A binder for this site on a DUF7344 domain-containing protein from Natronococcus faces two kinds of chemistry at once. The target's helices present nonpolar side chains, while its neighboring loops are rich in acidic and polar groups that are costly to take out of water.

The target sequence: MDRTETFEVLASADRQLVLHELVRRNGTSSVEQLSQSVAARRHQLAPEDLDEQAIERARFRLTRTHLPKLAERDVIHLDWDEDAVALADGKNAARVFGLSEELECFPPDDALEHPSRSW

The starting design, a 94-residue minibinder: PSPREIIAKYFPDLLEGYEDVEEGIKAGVTPPSNISILILAVLYKLSRDLQSPEPPKEVVEALKEMAEELLSILEKVSPKSARVLRRHYEEVIN

Predicted complex (target, then binder):
């Protein structure tokens, strides 16, 4: 994965939040947990205050776009049958996190959900 | 056509992101996460266009103008991130 591709991994608030949550959970999580966490952060709400539609929109973005993209680049491992997501233990994951440390805005704290953006 | 008209035609999601940044600035906020993420998206599209056999000149120049405007904004509120992203921008265009 080259430097431009490494930067593109970070070109999504959802992907940055997924990666941050995986680190917070010691490298493993579930699609359900990630969807709830992303929705909570994108709406600035406690998990108990989220409506189910916000969680389902996040799940849709993660399962259709962001988790597959991260897995394709060997930043995470996906097991759909076990509903399991884990940080990969390779050079690509290390490059992404090394680059994220250079950026002052990781994880994003002002990237509220915008229904029309897909990046 | 103007750079904004070109971005509106080919990358309406980028234009929408840029307008959100402009609206925030008018309201007295400068959202460094949104700006950084938007710059990363612009630079990726610019990199893809520059790698094509015949880069569309007007699209490339519109993306460059957008990248430079966003970098200037980011420099005021997140100079360290702006330095990193400006270096990446220079690598992409050279």
């Amino acid at each position: 994965m080259d430097r431009t591709e490494t930067f593109e991994v970070l070109a999504s608030a959802d992907r940055q939040l997924v990666l941050h949550e995986l680190v917070r959970r010691n490298g493993t999580s579930s699609v359900e947990q990630l969807s709830q966490s992303v929705a909570a952060r994108r709406h600035q709400l406690a998990p108990e205050d989220l409506d189910e539609q916000a969680i389902e929109r996040a799940r849709f973005r993660l399962t259709r776009t962001h988790l597959p993209k991260l897995a394709e680049r060997d930043v995470i491992h996906l097991d759909w049958d076990e509903d399991a997501v884990a940080l990969a233990d390779g050079k690509n994951a290390a490059r992404v996190f090394g680059l994220s440390e250079e950026l002052e805005c990781f994880p994003p704290d002002d990237a509220l959900e915008h229904p029309s953006r897909s990046w | 056509p103007s750079p904004r008209e070109i971005i509106a035609k080919y990358f309406p999601d980028l234009l929408e992101g840029y307008e959100d940044v402009e609206e925030g600035i008018k309201a007295g906020v400068t959202p460094p996460s949104n700006i950084s993420i938007l710059i990363l998206a612009v630079l990726y599209k610019l990199s893809r266009d520059l790698q094509s056999p015949e880069p569309p000149k007007e699209v490339v120049e519109a993306l460059k103008e957008m990248a430079e405007e966003l970098l200037s904004i980011l420099e005021k509120v997140s100079p360290k991130s702006a330095r990193v992203l400006r270096r990446h921008y220079e690598e992409v265009i050279n």

All structures and binding effects here are computed estimates, and none has been tested experimentally. Every swap is made in the binder and judged against the reference, the best design so far.

## Pro32Leu

Pro32Leu, at the start of helix 3, is predicted to diminish binding. Proline rests against target Cys105, whereas leucine meets Glu104, and the binder loses packing against target Asp110 and Trp119. The rigid proline may help position this end of the helix.

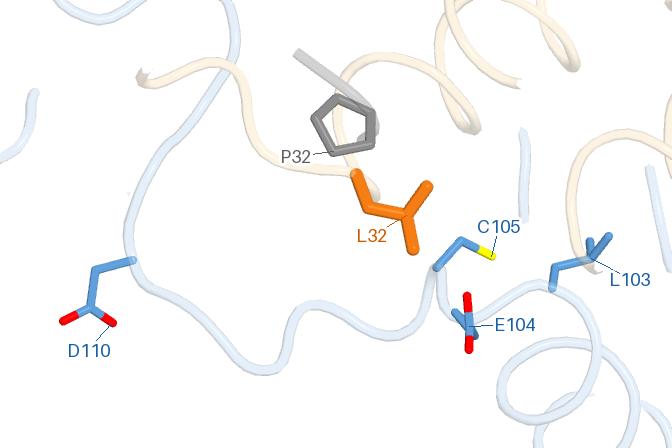
Pro32Leu, with the old side chain in gray, the new one in orange, and target Leu103, Glu104, Cys105 and Asp110 in blue. Throughout, dashed lines are the polar contacts of just the one model drawn; the description keeps to bonds found in a majority of the models.

## Ser81Thr

Ser81Thr in helix 5 is predicted to be harmless. A hydrogen bond to the backbone of target Glu104 gives way to packing against Leu103, perhaps an even trade. The reference keeps serine.

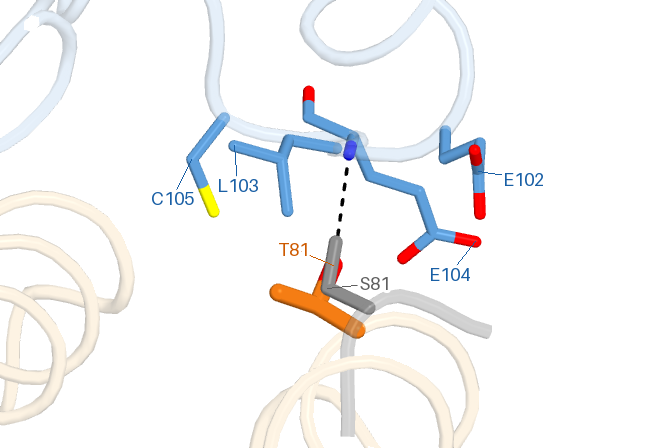
Ser81Thr beside target Leu103 and Glu104.

## Leu40Met

With Leu40Met in helix 3, predicted affinity increases. Methionine keeps leucine's contacts with target Phe7, Leu10 and Ala11 and also reaches Leu103. Its longer, flexible chain probably fills this nonpolar patch better. This design becomes the reference.

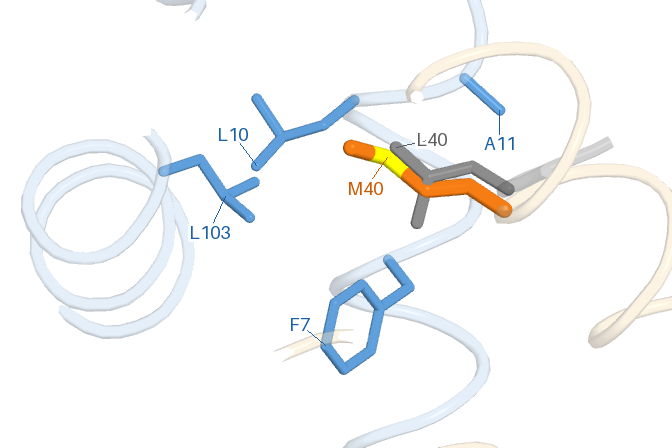
Leu40Met among target Phe7, Leu10, Ala11 and Leu103.

## Leu38Asn and Glu91Arg

Together, Leu38Asn in helix 3 and Glu91Arg in helix 5 are predicted to be very harmful. Leucine's packing against target Trp119 and glutamate's salt bridge to target Arg3 both vanish, and the binder docks differently. Either the lost nonpolar surface or the reversed charge could be responsible.

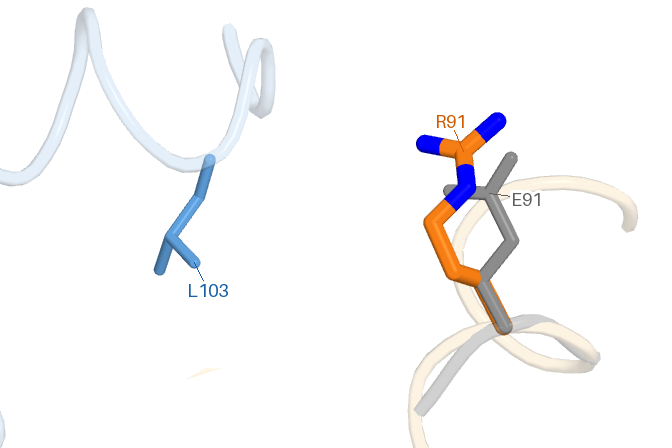
Glu91Arg near target Leu103, with the old binder laid onto the new pose.

## Leu43Lys

Leu43Lys in helix 3 sharply decreases predicted affinity. The pose changes, yet neither residue touches the target consistently, so direct contacts do not explain the result.

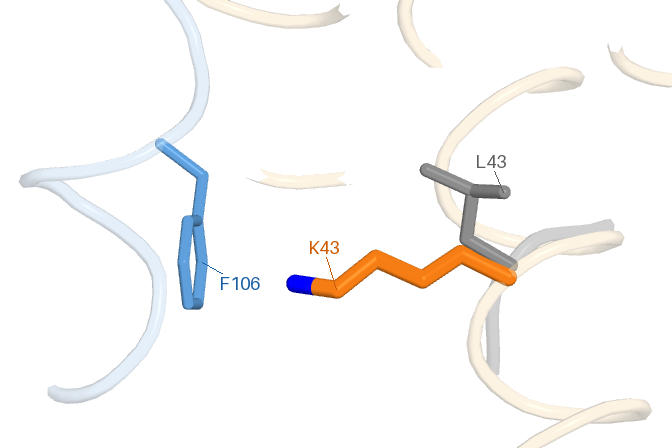
Leu43Lys near target Phe106, overlaid in the new pose.

## Asp13Trp and His88Asn

Pairing Asp13Trp in helix 2 with His88Asn in helix 5 is predicted to diminish binding greatly. Histidine lies against target Thr4 and Phe7, while asparagine finds no lasting partner. Position 13, which only grazed target Trp119, now covers Thr4, Phe7, Glu8 and Ala11 in a different pose. The new ring may compete for the surface that histidine vacates.

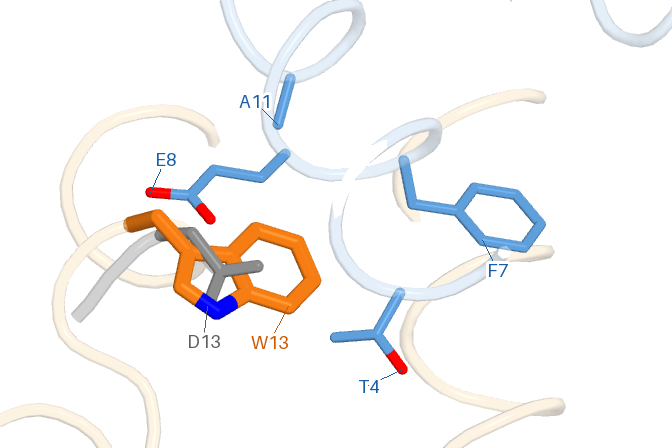
Asp13Trp against target Thr4, Phe7, Glu8 and Ala11, overlaid in the new pose.

## Pro31Arg and Met40Phe

Pro31Arg, in the loop before helix 3, and Met40Phe are together predicted to boost binding greatly. Arginine leans on target Asp110, as proline does. Phenylalanine retains target Phe7, Leu10, Ala11 and Leu103 and adds Leu99, while binder Leu43 and Tyr44 replace Val84 and Leu85 against target Phe7. Fuller coverage of the nonpolar patch is a plausible cause, though the swaps are not tested separately. Both enter the reference.

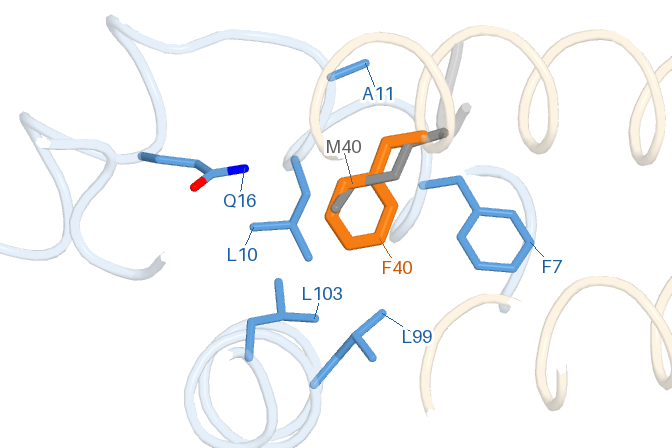
Met40Phe among target Phe7, Leu10, Ala11, Leu99 and Leu103.

## Glu16Asp and Arg31Ser

Glu16Asp in helix 2, combined with Arg31Ser, leaves predicted affinity about the same. The shorter acid loses its salt bridge to target Arg117, while serine replaces packing against target Asp110 with hydrogen bonds to its backbone and side chain. These effects may cancel, and neither swap is kept.

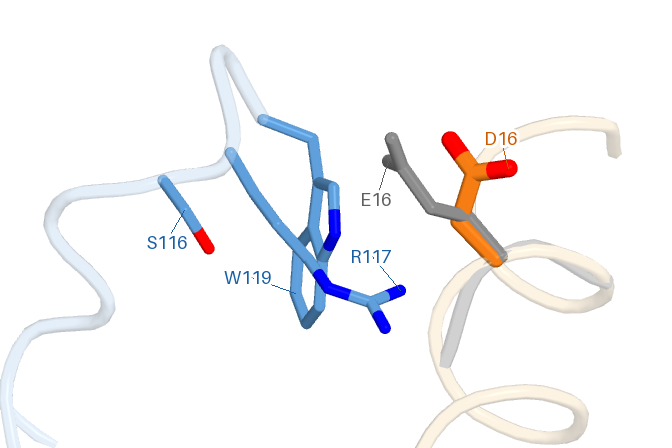
Glu16Asp near target Ser116, Arg117 and Trp119.

## Phe40Gln

Predicted affinity decreases steeply with Phe40Gln. Glutamine still touches target Phe7, Leu10 and Ala11 but misses Leu99 and Leu103. Leucine has the same partners as glutamine in the starting design, so reach may be only part of the problem: burying a polar amide here is probably costly too.

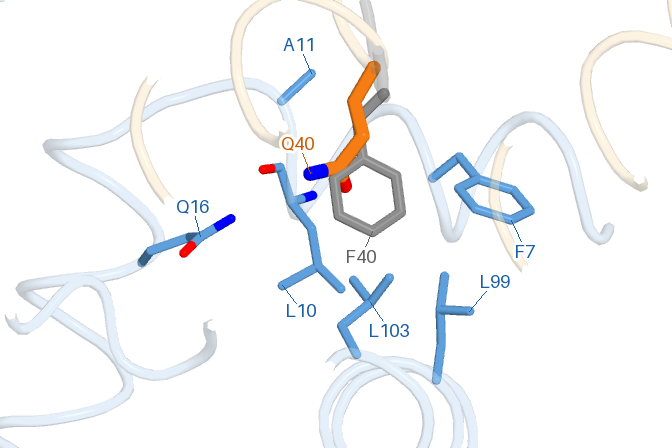
Phe40Gln with target Phe7, Leu10, Ala11, Leu99 and Leu103.

## Ala41Lys

Ala41Lys in helix 3 is predicted to be neutral. Lysine packs against target Ala11, which alanine only brushes, but binder Ser33 loses its packing with target Asp110. Alanine stays.

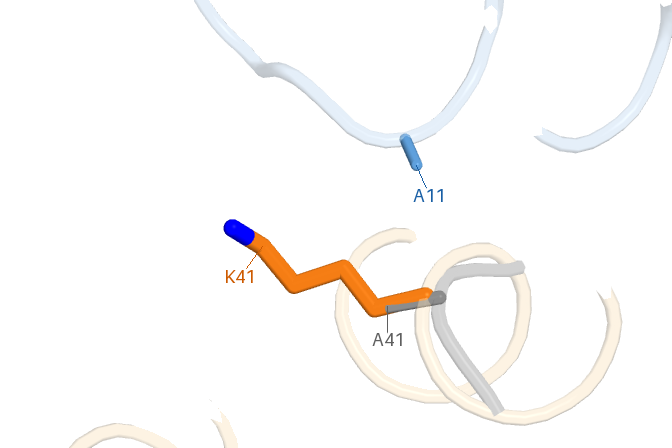
Ala41Lys beside target Ala11.

## Asn34Phe

Asn34Phe, early in helix 3, is predicted to be helpful. Phenylalanine keeps the contact with target Ala111, adds Trp119, and hydrogen-bonds through its backbone to Asp110. Binder Glu16 also gains hydrogen bonds to target Ser118 and packing against Trp119, although binder Ser33 loses some contact with target Asp110. The ring may help settle the target's tail by giving its tryptophan a nonpolar neighbor. This swap joins the reference.

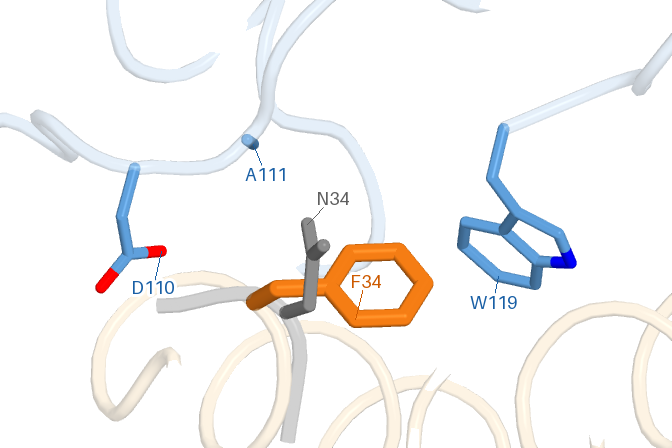
Asn34Phe with target Asp110, Ala111 and Trp119.

## Glu16Asp

Glu16Asp, now alone and on the updated reference, is predicted to diminish binding. Glutamate engages target Arg117, Ser118 and Trp119. Aspartate instead ends up against target Arg61 and near the like charge of target Asp14. Glutamate's length may matter more now that it has additional partners in the tail.

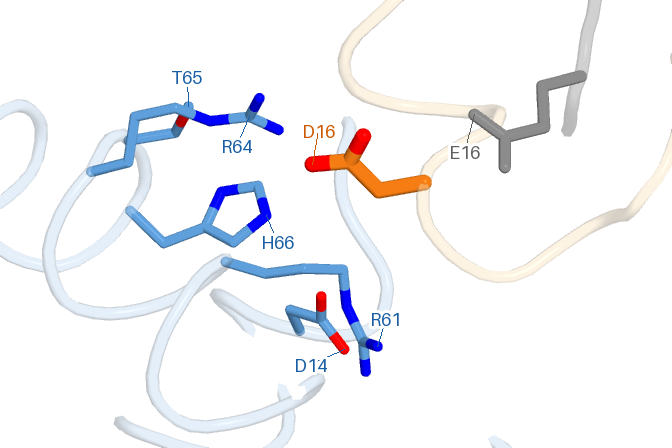
Glu16Asp near target Asp14 and Arg61, overlaid in the new pose.

## Ser47Arg

Ser47Arg in helix 3 brings a large decrease in predicted affinity. Serine hydrogen-bonds to target Thr4 and sits against both it and Phe7, whereas arginine holds neither. The pose shifts, and helix 2 loses contacts with the target's tail. Arginine is probably too bulky here.

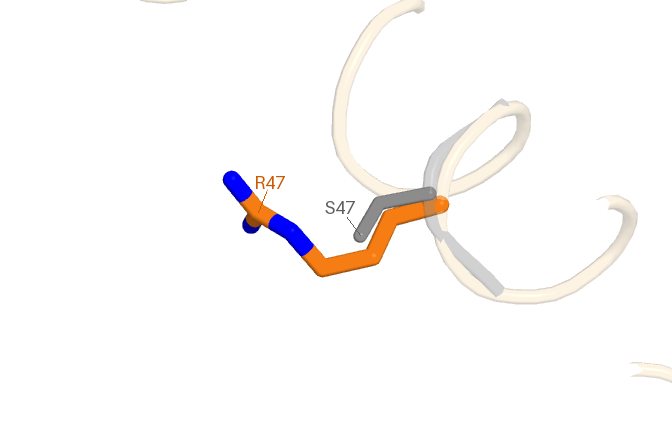
Ser47Arg overlaid in the new pose, with no target residue close enough to draw.

## Ser78His and Val92Ala

The loop swap Ser78His and the helix 5 swap Val92Ala are jointly predicted to be very harmful. Serine's hydrogen bond to target Glu104 and valine's contact with target Phe7 disappear as the binder takes another pose. Their separate costs are unknown.

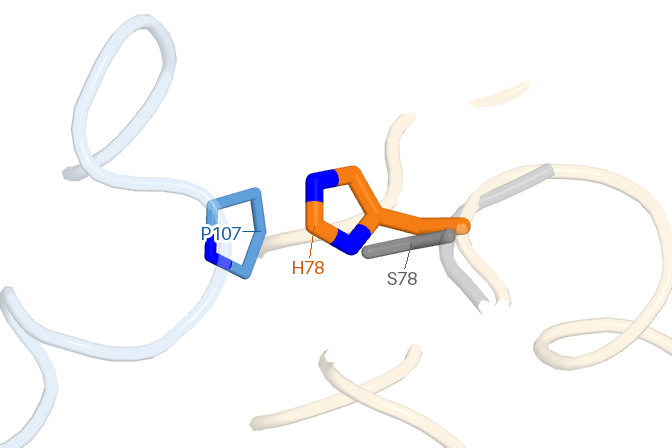
Ser78His near target Pro107, overlaid in the new pose.

## Pro32Asp

With Pro32Asp, predicted affinity decreases. Proline only skims target Cys105 and Asp110, but aspartate puts a negative charge near target Asp109, and helix 2 loses hydrogen bonds to the tail. Repulsion likely contributes, though leucine's earlier result suggests that losing proline matters in itself.

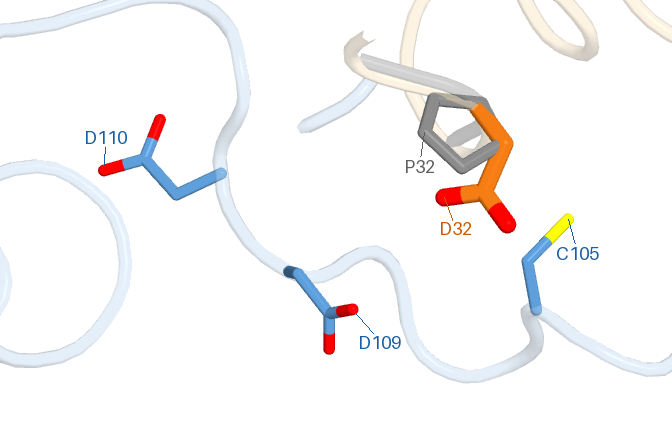
Pro32Asp near target Cys105, Asp109 and Asp110.

## Arg48Asn

Arg48Asn in helix 3 is predicted to diminish binding severely. Arginine makes only glancing contact with target Thr4, and the variant cannot be placed reliably on the target, so the cause remains unclear.

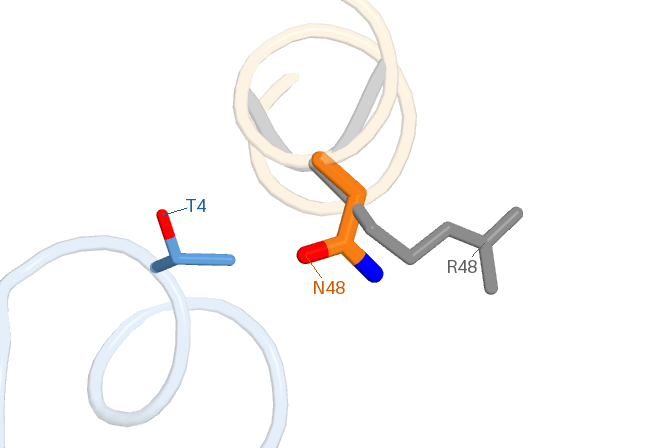
Arg48Asn near target Thr4, with the variant laid onto the earlier pose.

## Ser33Tyr and Val92Tyr

Combining Ser33Tyr in helix 3 with Val92Tyr sharply decreases predicted affinity. In the altered pose, binder Tyr33 reaches target Gln16, Ser100 and Ala111 but lacks serine's hydrogen bonds to Asp109. Binder Tyr92 loses valine's contact with target Phe7. Either ring may be too large for the original arrangement.

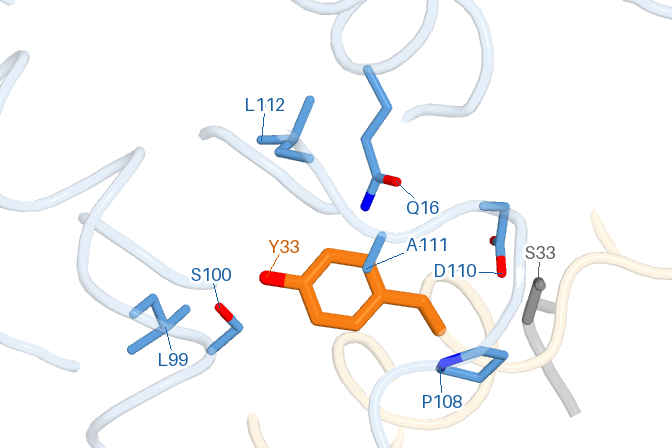
Ser33Tyr among target Gln16, Ser100, Pro108, Asp110 and Ala111.

## Glu19Asp and Ala41Phe

Glu19Asp in helix 2 plus Ala41Phe is predicted to be strongly harmful. Neither acid at position 19 has a stable target partner. Position 41 moves from target Trp119 to Phe7, Glu8 and Ala11 as the binder docks differently. A rigid ring may fit poorly where flexible lysine is tolerated in an earlier design, but the pairing leaves that uncertain.

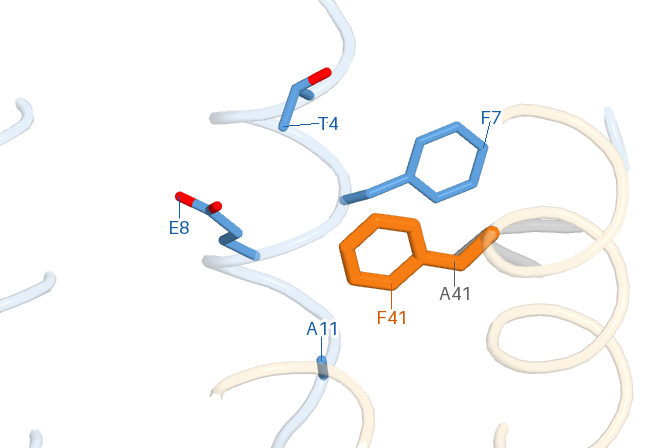
Ala41Phe near target Phe7, Glu8 and Ala11, overlaid in the new pose.

## What the target wants

The best design carries Pro31Arg, Asn34Phe and Leu40Phe, and its predicted binding is far better than that of the starting design, with a confidently modeled interface.

Its sequence: PSPREIIAKYFPDLLEGYEDVEEGIKAGVTRPSFISILIFAVLYKLSRDLQSPEPPKEVVEALKEMAEELLSILEKVSPKSARVLRRHYEEVIN

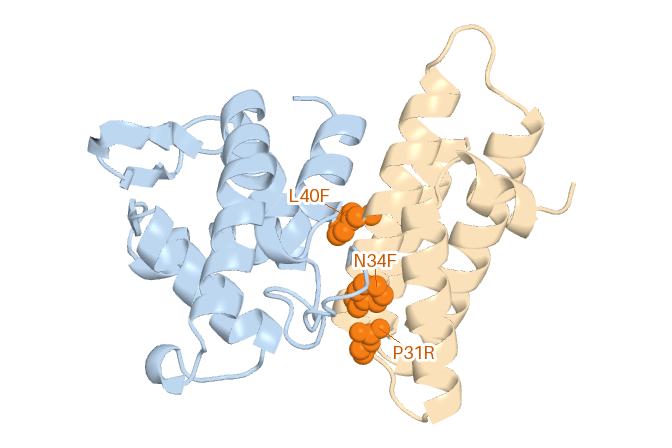
The final complex, with the target in pale blue, the binder in pale orange, and side chains that differ from the start as orange spheres.

The predictions favor a nonpolar center on binder helix 3. Phenylalanine at position 40 spans the target patch from Phe7 to Leu99 and Leu103, while another at 34 joins binder Ile37 and Leu38 around target Trp119. On helix 5, His88 and Val92 help cover target Phe7.

Around that center, the models favor small hydrogen-bonding residues: serine at 47 and, on less direct evidence, at 33 and 78. They also favor proline at 32 and the full reach of glutamate at 16, and the best design keeps Glu91 paired with target Arg3. Positions 31 and 81 appear more forgiving.

The predictions argue against a polar side chain at binder position 40, lysine at 43, a bulky charged residue at 47, or an acid at 32 beside the target's acidic loop. They also favor keeping binder Arg48, even though it hardly meets the target.